# Side-chain swaps in an antibody Fv against a Bacteriovorax oxidoreductase domain

The starting design was an antibody Fv modelled against an oxidoreductase molybdopterin-binding domain protein from an unclassified Bacteriovorax. All structures and outcomes here are model predictions rather than experimental results.

Target sequence: MKGIFTILLALVFISNANARVPRQKIHLVGNYDKSIKSSFKVDFLNKYKLKKIKIRDPYQDNNFYEFEGLSLADIFNYFGPKAKSLDVVAINLYKINFKRNHPRAKKTFFVFKENGKFINVDKMGPMRIVRDYQGIIKDTDLALEGVEWVWMIKELRFE

Starting design: VH: QVKLVESGGGVVQPGRSLRLSCEASGFNSSRFDAHWVRQAPGKGLEWVAVIARNSLLTYYADSVKGRFTISRDNSKNTVFMQMDSLRAEDTAVYYCHRLYMSPYRGIFYWGQGTLVTVSS VL: DIQMTQSPSTLSASVGDRVTITCRASQFIASWLAWYQQKPGKAPKLLIYKASTLESGVPSRFSGSGSETHFTLTISSLQPDDVATYYCQEYLYLPHTFGQGTKVEIK

Backbone model:
């Protein structure tokens, strides 16, 4: 009897921790598929075939995390099928441009969950970029190697 | 030992220019966004400008946009601010400030400031 | 631009008093808030970042709390060395907006 009660409490706690969707919206701008609404919360992305990927995060002490989201290739195919390029704009206005033929388009991921939990703004959410890569990115290399790891994404501008 | 040293302040007449420098030592400055913050005599802190660590973002307060230009030379660990068309209201101590942010780490470095006085 | 409003503008208290300074953001900023102490003629000194994380070397009598739009800086037992002006700053959006400051004095 006591073991069953303890398990139920743990399940309730885990369920509540996973349920909160970040209130911040992602905005689509420019040459995007206009059948899609121009802004959405990240739980909207659950309608697509998501990828789960285990990545060593150089910004979190090089520990492994399981991220869930869409590849850059998927972002173009689902949201900007006629677009040739994409500006990814962060809340702080940091911006990176990707071409459709970016050599790492299948290895660059727009993620909105980390270890099964939505990524809130305090953890650099609601959406951020991670890359599937080999080895360890040294702290001294992050200025160059981390350029495309955009955090706190607010806007996807297709052109 | 971490150190930020501002230089280039002074007394100038309205309409003239100054170039501020901020030299960093004791840390890898190329990984930090660089900011300028100013404080007019007897007033609060006012954010002025930023240049991102990769120089792909510059942003300015409305009060200085079009007159001030922030730049960086990572080979010299130095950030600059060119201040053109100076006005009396630009009189302030100018602080160099470096910020490194990550999901779990924030590092904030501040210089001691350089005084700019714009007067006739 | 985000408006950052501090309260009170001036605070006078006795040594040993608990002191609370509040900071309100006009928009949601999550926990991306810093607290600074500034003494005359000196650069700002970081006390707290991410709303509640104490900077290394800062006395434990300082603490920060709050999230979203309402934040507090607390000094659990005011000391003479704590006479200064205190600023909050949001650093989620550009510009990184400062509050107007709170001057803390000893009675």
């Amino acid at each position: 009897m006591k073991g069953i009660f303890t398990i139920l409490l743990a399940l309730v706690f885990i369920s509540n921790a996973n349920a909160r969707v970040p209130r911040q919206k992602i905005h689509l701008v420019g040459n995007y598929d206009k059948s899609i609404k121009s802004s959405f919360k990240v739980d909207f992305l659950n309608k697509y075939k998501l990828k789960k990927i285990k990545i060593r995060d150089p910004y979190q002490d090089n520990n492994f995390y399981e991220f869930e989201g869409l590849s850059l290739a998927d972002i173009f195919n689902y949201f900007g099928p006629k677009a040739k390029s994409l500006d990814v704009v962060a809340i702080n206005l940091y911006k990176i441009n990707f071409k459709r033929n970016h050599p790492r388009a299948k290895k660059t991921f727009f993620v909105f969950k980390e270890n099964g939990k939505f990524i809130n703004v305090d953890k650099m959410g609601p959406m951020r970029i991670v890359r599937d890569y080999q080895g360890i990115i040294k702290d001294t290399d992050l200025a160059l190697e981390g350029v495309e790891w955009v955090w706190m994404i607010k806007e996807l501008r297709f052109e | 030992q971490v150190k930020l040293v501002e230089s280039g302040g002074g007394v100038v007449q309205p309409g003239r220019s100054l170039r501020l420098s901020c030299e960093a030592s004791g840390f890898n400055s190329s990984r930090f966004d660089a900011h300028w913050v100013r404080q007019a005599p007897g007033k609060g802190l006012e954010w002025v400008a930023v240049i991102a660590r990769n120089s792909l973002l510059t942003y300015y307060a409305d009060s200085v946009k079009g007159r001030f230009t922030i730049s960086r030379d990572n080979s010299k660990n130095t950030v600059f601010m060119q201040m053109d068309s100076l006005r009396a209201e630009d009189t302030a101590v100018y602080y160099c400030h470096r910020l490194y942010m990550s999901p779990y780490r924030g590092i904030f470095y501040w210089g001691q400031g350089t005084l700019v006085t714009v007067s006739s | 631009d985000i408006q950052m409003t501090q309260s009170p503008s001036t605070l006078s208290a006795s040594v040993g008093d608990r002191v609370t300074i509040t900071c309100r953001a006009s928009q949601f900023i999550a926990s991306w808030l810093a607290w600074y102490q500034q003494k005359p003629g000196k650069a700002p000194k970081l006390l707290i970042y991410k709303a509640s994380t104490l900077e290394s070397g800062v006395p434990s009598r300082f603490s920060g709390s709050g999230s979203e739009t309402h934040f507090t800086l607390t000094i659990s037992s005011l000391q003479p060395d704590d006479v200064a002006t205190y600023y909050c700053q949001e650093y989620l959006y550009l510009p990184h907006t400062f509050g107007q400051g709170t001057k803390v004095e000893i009675k």

Binder residues carry the prefix H: (heavy) or L: (light), target residues carry none, and numbering is sequential along each chain.

CDR-H2 rested on the target's strand residues Leu93 and Tyr94, CDR-H3 met Tyr59, Gln60 and Met124, and CDR-H1 reached Asp139. The light chain covered Ile91, Val121 and Met152, hydrogen-bonded to Asp122 and formed a salt bridge with Arg23.

## CDR-H2 and the target strand

The design with leucine in place of H:Tyr59 was predicted to underperform the starting design in binding. Leucine still lay against Leu93, so the contacts did not explain the loss.

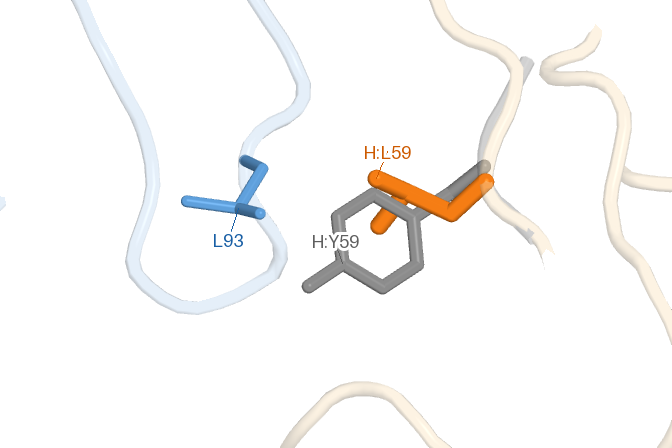
Leucine in place of H:Tyr59 beside Leu93, with the old side chain gray, the new one orange and the target blue. These views use one predicted model apiece and draw its polar contacts as dashes; some don't hold up in repeat predictions, and the text doesn't count them.

Lysine in place of H:Arg53, with isoleucine in place of H:Tyr59, was computed to be a strongly affinity-reducing change. Arginine had grazed Tyr59 and Ala143, whereas lysine found no lasting partner. Isoleucine stayed on Leu93, and L:Ser31 lost a hydrogen bond to Asp122. Neither swap could be blamed alone.

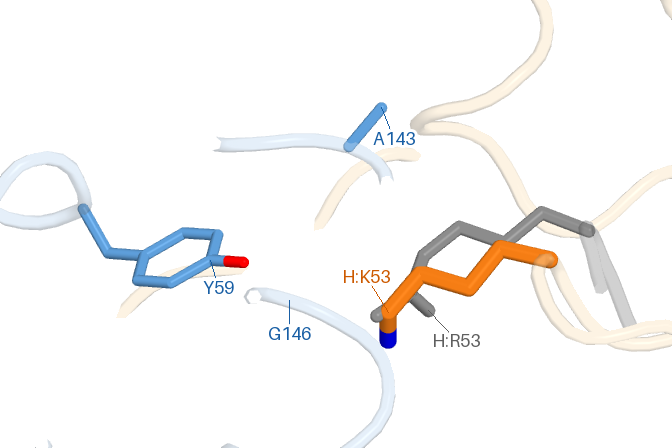
Lysine in place of H:Arg53, with target Tyr59, Ala143 and Gly146.

Leucine in place of H:Asn54 and aspartate in place of H:Tyr59 yielded a binder expected to grip less firmly than the starting design. Leucine touched Tyr94 and Val147 but could not reproduce asparagine's hydrogen bond to Tyr94, and H:Ser102 left Tyr59. Aspartate set a charge against nonpolar Leu93, possibly a further cost.

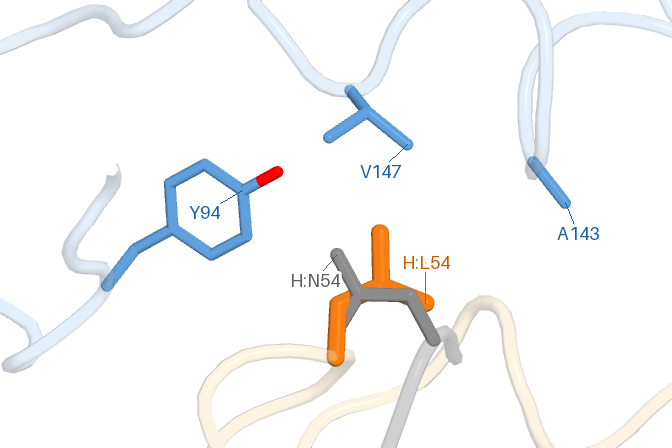
Leucine in place of H:Asn54, with Tyr94, Ala143 and Val147.

## CDR-H3 and CDR-L1

With threonine in place of H:Ser102 and leucine in place of L:Ala30, predicted binding fell far below that of the starting design. The original small residues had sat against Tyr59 and Val121, respectively. The new design could not be placed reliably on the target, so crowding remained only a guess.

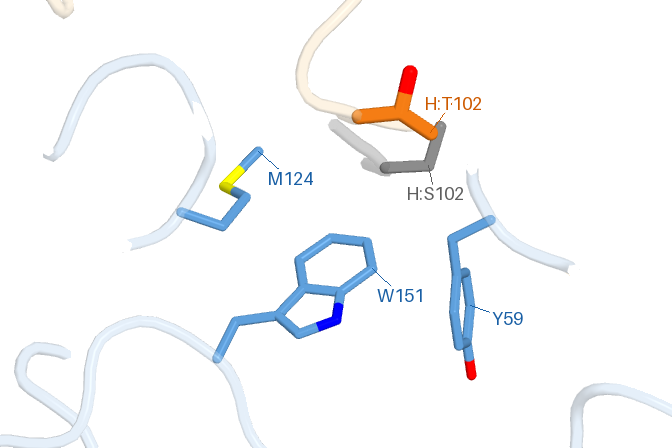
Threonine in place of H:Ser102, with target Tyr59, Met124 and Trp151.

Isoleucine in place of H:Gly106 was modelled as affinity-enhancing, giving the best design so far. Neither residue held a steady target contact, but H:Leu57 gained Tyr94 and H:Pro103 gained Arg128, while L:Ser31 lost a hydrogen bond to Asp122. Replacing flexible glycine may have helped indirectly by restraining CDR-H3.

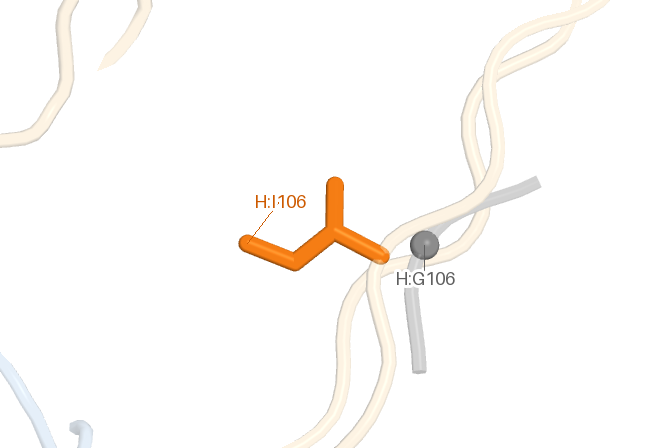
Isoleucine in place of H:Gly106, with no target residue near enough to draw.

Tyrosine in place of L:Phe28 and valine in place of L:Ala30 gave a far weaker predicted grip than the best design so far. Tyrosine stayed on Arg23 and valine pressed more closely on Val121. Despite added packing elsewhere, backbone-mediated hydrogen bonds from L:Ser31 to Asp122 and L:Trp32 to Val121 disappeared, suggesting that the extra bulk displaced CDR-L1.

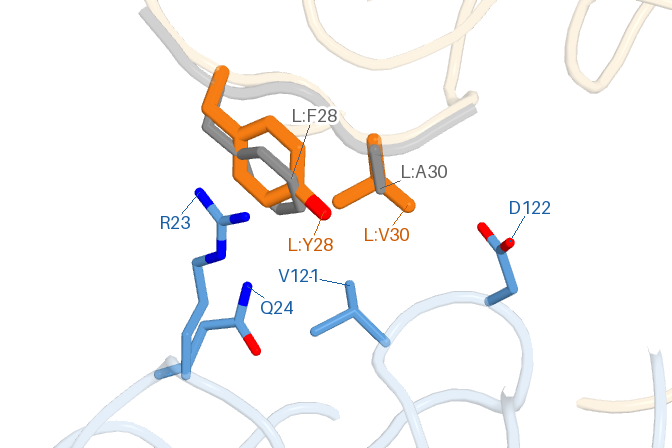
Tyrosine in place of L:Phe28 and valine in place of L:Ala30, with Arg23, Gln24, Val121 and Asp122.

The design with arginine in place of H:Tyr104 and tyrosine in place of L:Trp32 outperformed the best design so far in computed binding, and both swaps were kept. Arginine traded hydrogen bonds with Gln60 and Glu114 for a salt bridge with Asp61, still leaning on Gln60. The smaller tyrosine left Met124 but hydrogen-bonded to the backbone of Asp122 as well as Val121, and L:Ser31 recovered its bond to Asp122. Either the charge pairing or the closer polar fit could have been responsible.

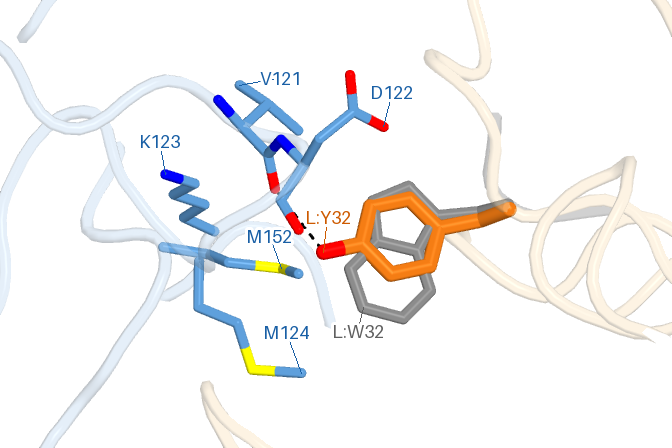
Tyrosine in place of L:Trp32, with Val121, Asp122, Lys123, Met124 and Met152.

## CDR-L3 and the loops around it

Lysine in place of L:Leu92 was predicted to reduce affinity. Leucine had nestled among Ile91, Val121 and Met152. Lysine lost Val121, and its charge probably suited this hydrophobic patch poorly, although L:Tyr32 gained contact with Met124.

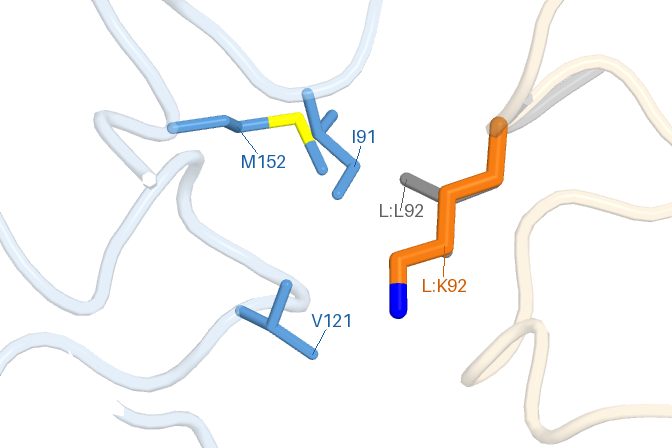
Lysine in place of L:Leu92, with Ile91, Val121 and Met152.

## CDR-H1 and CDR-H2

Tryptophan in place of H:Ser30 yielded a binder expected to hold about as firmly as the best design so far, and it was not kept. Serine had only brushed Ala143, whereas the indole lay on Asp139 and Ala143, and H:Asn54 gained Val147. Extra packing here apparently added little.

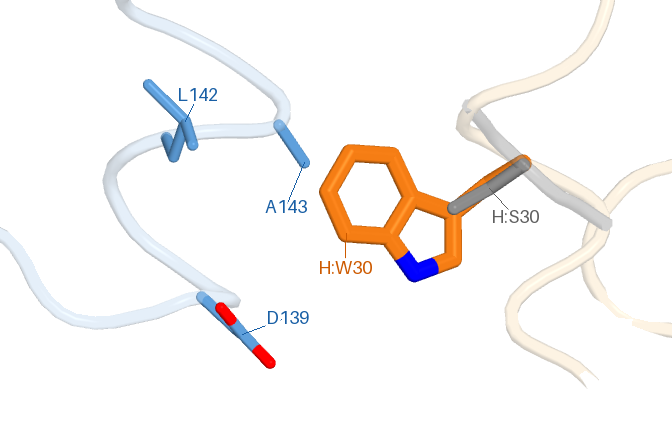
Tryptophan in place of H:Ser30, with Asp139, Leu142 and Ala143.

With glutamate in place of H:Leu57, modelled binding surpassed the best design so far, and the swap was carried forward. The contact moved from Leu93 to Lys95, whose positive charge may have suited glutamate, although no salt bridge was seen. H:Arg53 also settled on Tyr94 and hydrogen-bonded to the backbones of Gly146 and Trp149, suggesting a better-seated loop.

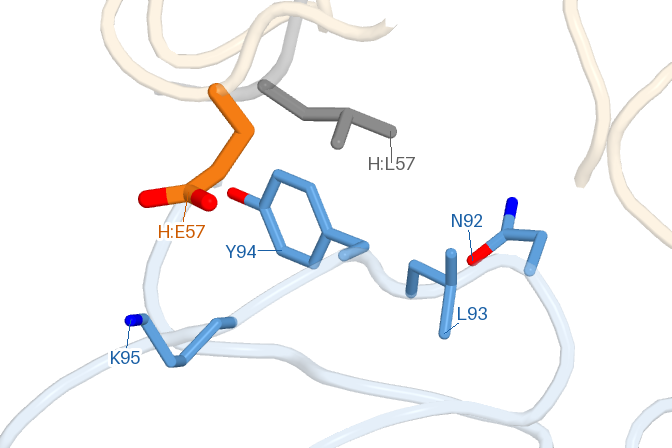
Glutamate in place of H:Leu57, with Asn92, Leu93, Tyr94 and Lys95.

## The surface around Ile91 and Leu93

Glycine in place of L:Leu92 was computed to be a sharply affinity-reducing swap. Without a side chain, the position only skimmed Ile91 and Asn92 and lost Val121 and Met152, probably leaving the hydrophobic patch unfilled.

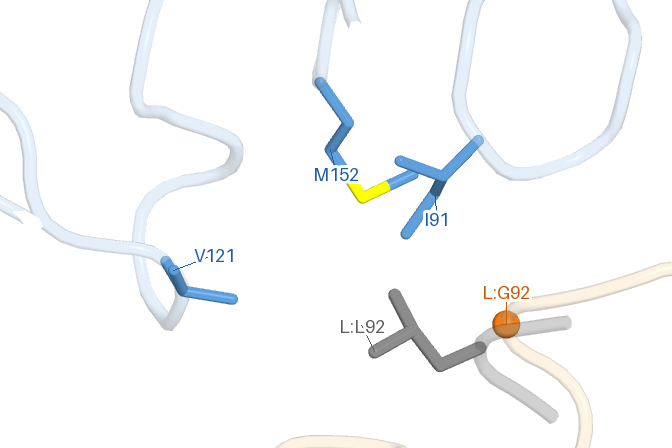
Glycine in place of L:Leu92, with Ile91, Val121 and Met152.

Phenylalanine in place of H:Tyr59 and leucine in place of L:Phe28 gave a binder predicted to grip less firmly than the best design so far. Their respective contacts with Leu93 and Arg23 survived, but phenylalanine lacked the hydroxyl that by now bonded to the Leu93 backbone. New contacts formed nearby, while H:Arg53 lost its bonds to Gly146 and Trp149. The effects of the swaps could not be separated.

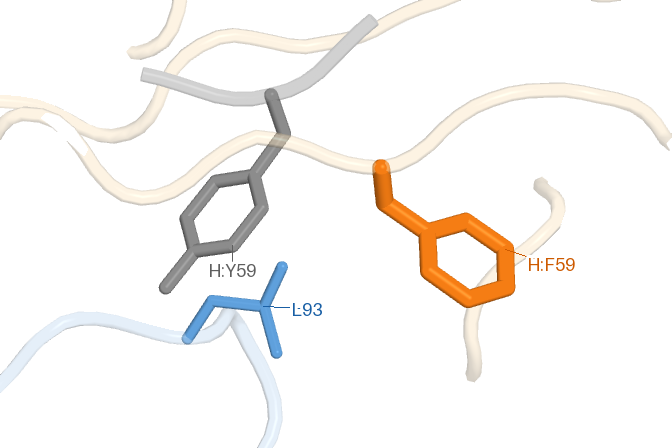
Phenylalanine in place of H:Tyr59, with Leu93.

The design with tryptophan in place of L:Leu92 greatly underperformed the best design so far in modelled binding. Tryptophan reached the same residues as leucine, but L:Ser31 and L:Tyr32 lost their hydrogen bonds to Asp122. The large ring may have pushed CDR-L1 out of position.

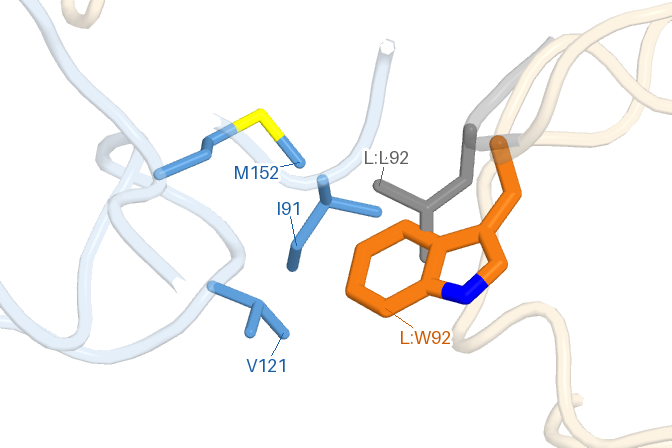
Tryptophan in place of L:Leu92, with Ile91, Val121 and Met152.

## The heavy-chain loops and CDR-L3

Valine in place of H:Arg53 was expected to reduce affinity greatly. Arginine had stretched along Tyr94 and Trp151 to bond with the Gly146 and Trp149 backbones. Short, nonpolar valine made no stable contact, and neighbouring H:Ala52 and H:Asn54 also lost contacts, implying that arginine anchored the loop.

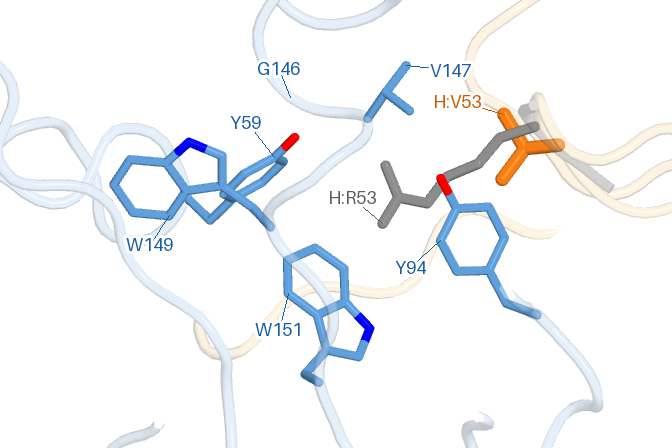
Valine in place of H:Arg53, with Tyr94, Gly146, Trp149 and Trp151.

Asparagine in place of H:Asp33 yielded a far looser computed grip than the best design so far. Aspartate had scarcely reached Asn92, whereas asparagine hydrogen-bonded to its backbone. CDR-H2 gained contacts with Leu93 and Lys95, but H:Ala52 left Tyr94 and H:Arg53 lost its bonds to the target backbone. The acidic group may have helped to hold that arginine in position.

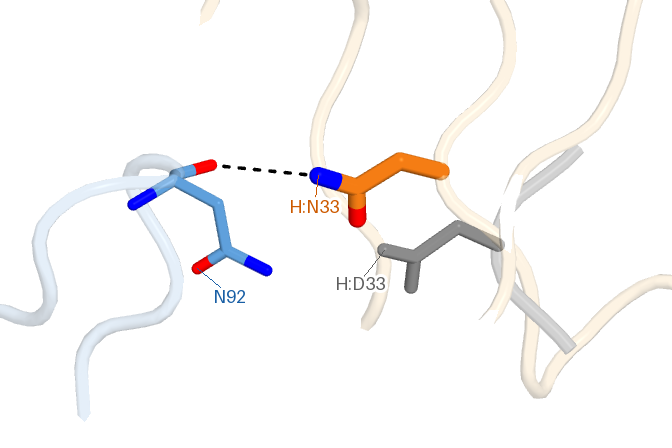
Asparagine in place of H:Asp33, with Asn92.

With glycine in place of H:Asn54 and proline in place of H:Ile106, predicted binding trailed far behind the best design so far. Glycine gave up packing against Tyr94 and Val147 and a bond to the Lys95 backbone. Proline lost Met124, which isoleucine had come to touch. H:Glu57, H:Tyr59 and H:Ser102 also lost contacts, suggesting that one or both loops had changed shape.

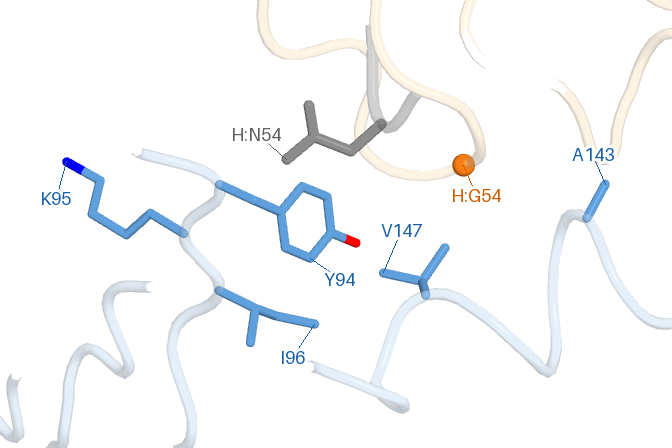
Glycine in place of H:Asn54, with Tyr94, Lys95, Ile96, Ala143 and Val147.

Leucine in place of H:Tyr100, with glycine in place of L:Leu92, was modelled as strongly affinity-reducing. H:Tyr100 had only lightly met Tyr59, while L:Leu92 had filled the hydrophobic patch. No dependable binding arrangement emerged. The glycine swap had already been costly alone, so the role of H:Tyr100 remained unresolved.

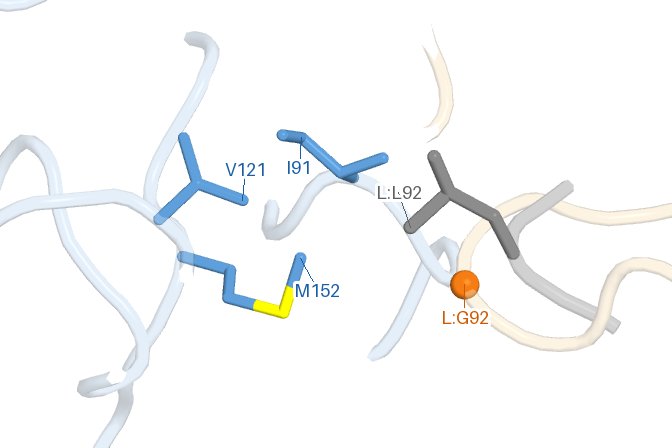
Glycine in place of L:Leu92, with Ile91, Val121 and Met152.

## The whole interface

The best design overall carried glutamate in place of H:Leu57, arginine in place of H:Tyr104, isoleucine in place of H:Gly106 and tyrosine in place of L:Trp32. It was predicted to bind far better than the starting design, with a confidently modelled interface.

Final design: VH: QVKLVESGGGVVQPGRSLRLSCEASGFNSSRFDAHWVRQAPGKGLEWVAVIARNSLETYYADSVKGRFTISRDNSKNTVFMQMDSLRAEDTAVYYCHRLYMSPRRIIFYWGQGTLVTVSS VL: DIQMTQSPSTLSASVGDRVTITCRASQFIASYLAWYQQKPGKAPKLLIYKASTLESGVPSRFSGSGSETHFTLTISSLQPDDVATYYCQEYLYLPHTFGQGTKVEIK

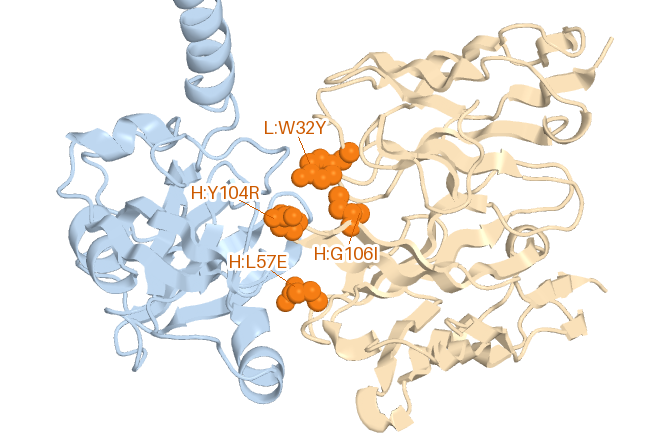
The final complex, with the target pale blue, the binder pale orange and side chains that differ from the start as orange spheres.

On the heavy chain, the predictions favored arginine at H:53 reaching the Gly146 and Trp149 backbones, glutamate at H:57 beside Lys95, tyrosine at H:59 on Leu93, aspartate at H:33 and isoleucine at H:106. On the light chain, they favored a medium-sized hydrophobic residue, leucine, at L:92 against Ile91, Val121 and Met152. Arginine at H:104 near Asp61 and tyrosine at L:32 along Val121 and Asp122 were favored as a pair. Support for asparagine at H:54 and small residues at H:102 and L:30 likewise came only from combined swaps.

The predictions disfavored charge, great bulk or glycine at L:92, a short side chain at H:53 and neutralizing H:Asp33. They also generally disfavored new contacts gained at the expense of the hydrogen bonds that H:Arg53 and CDR-L1 made to the target backbone.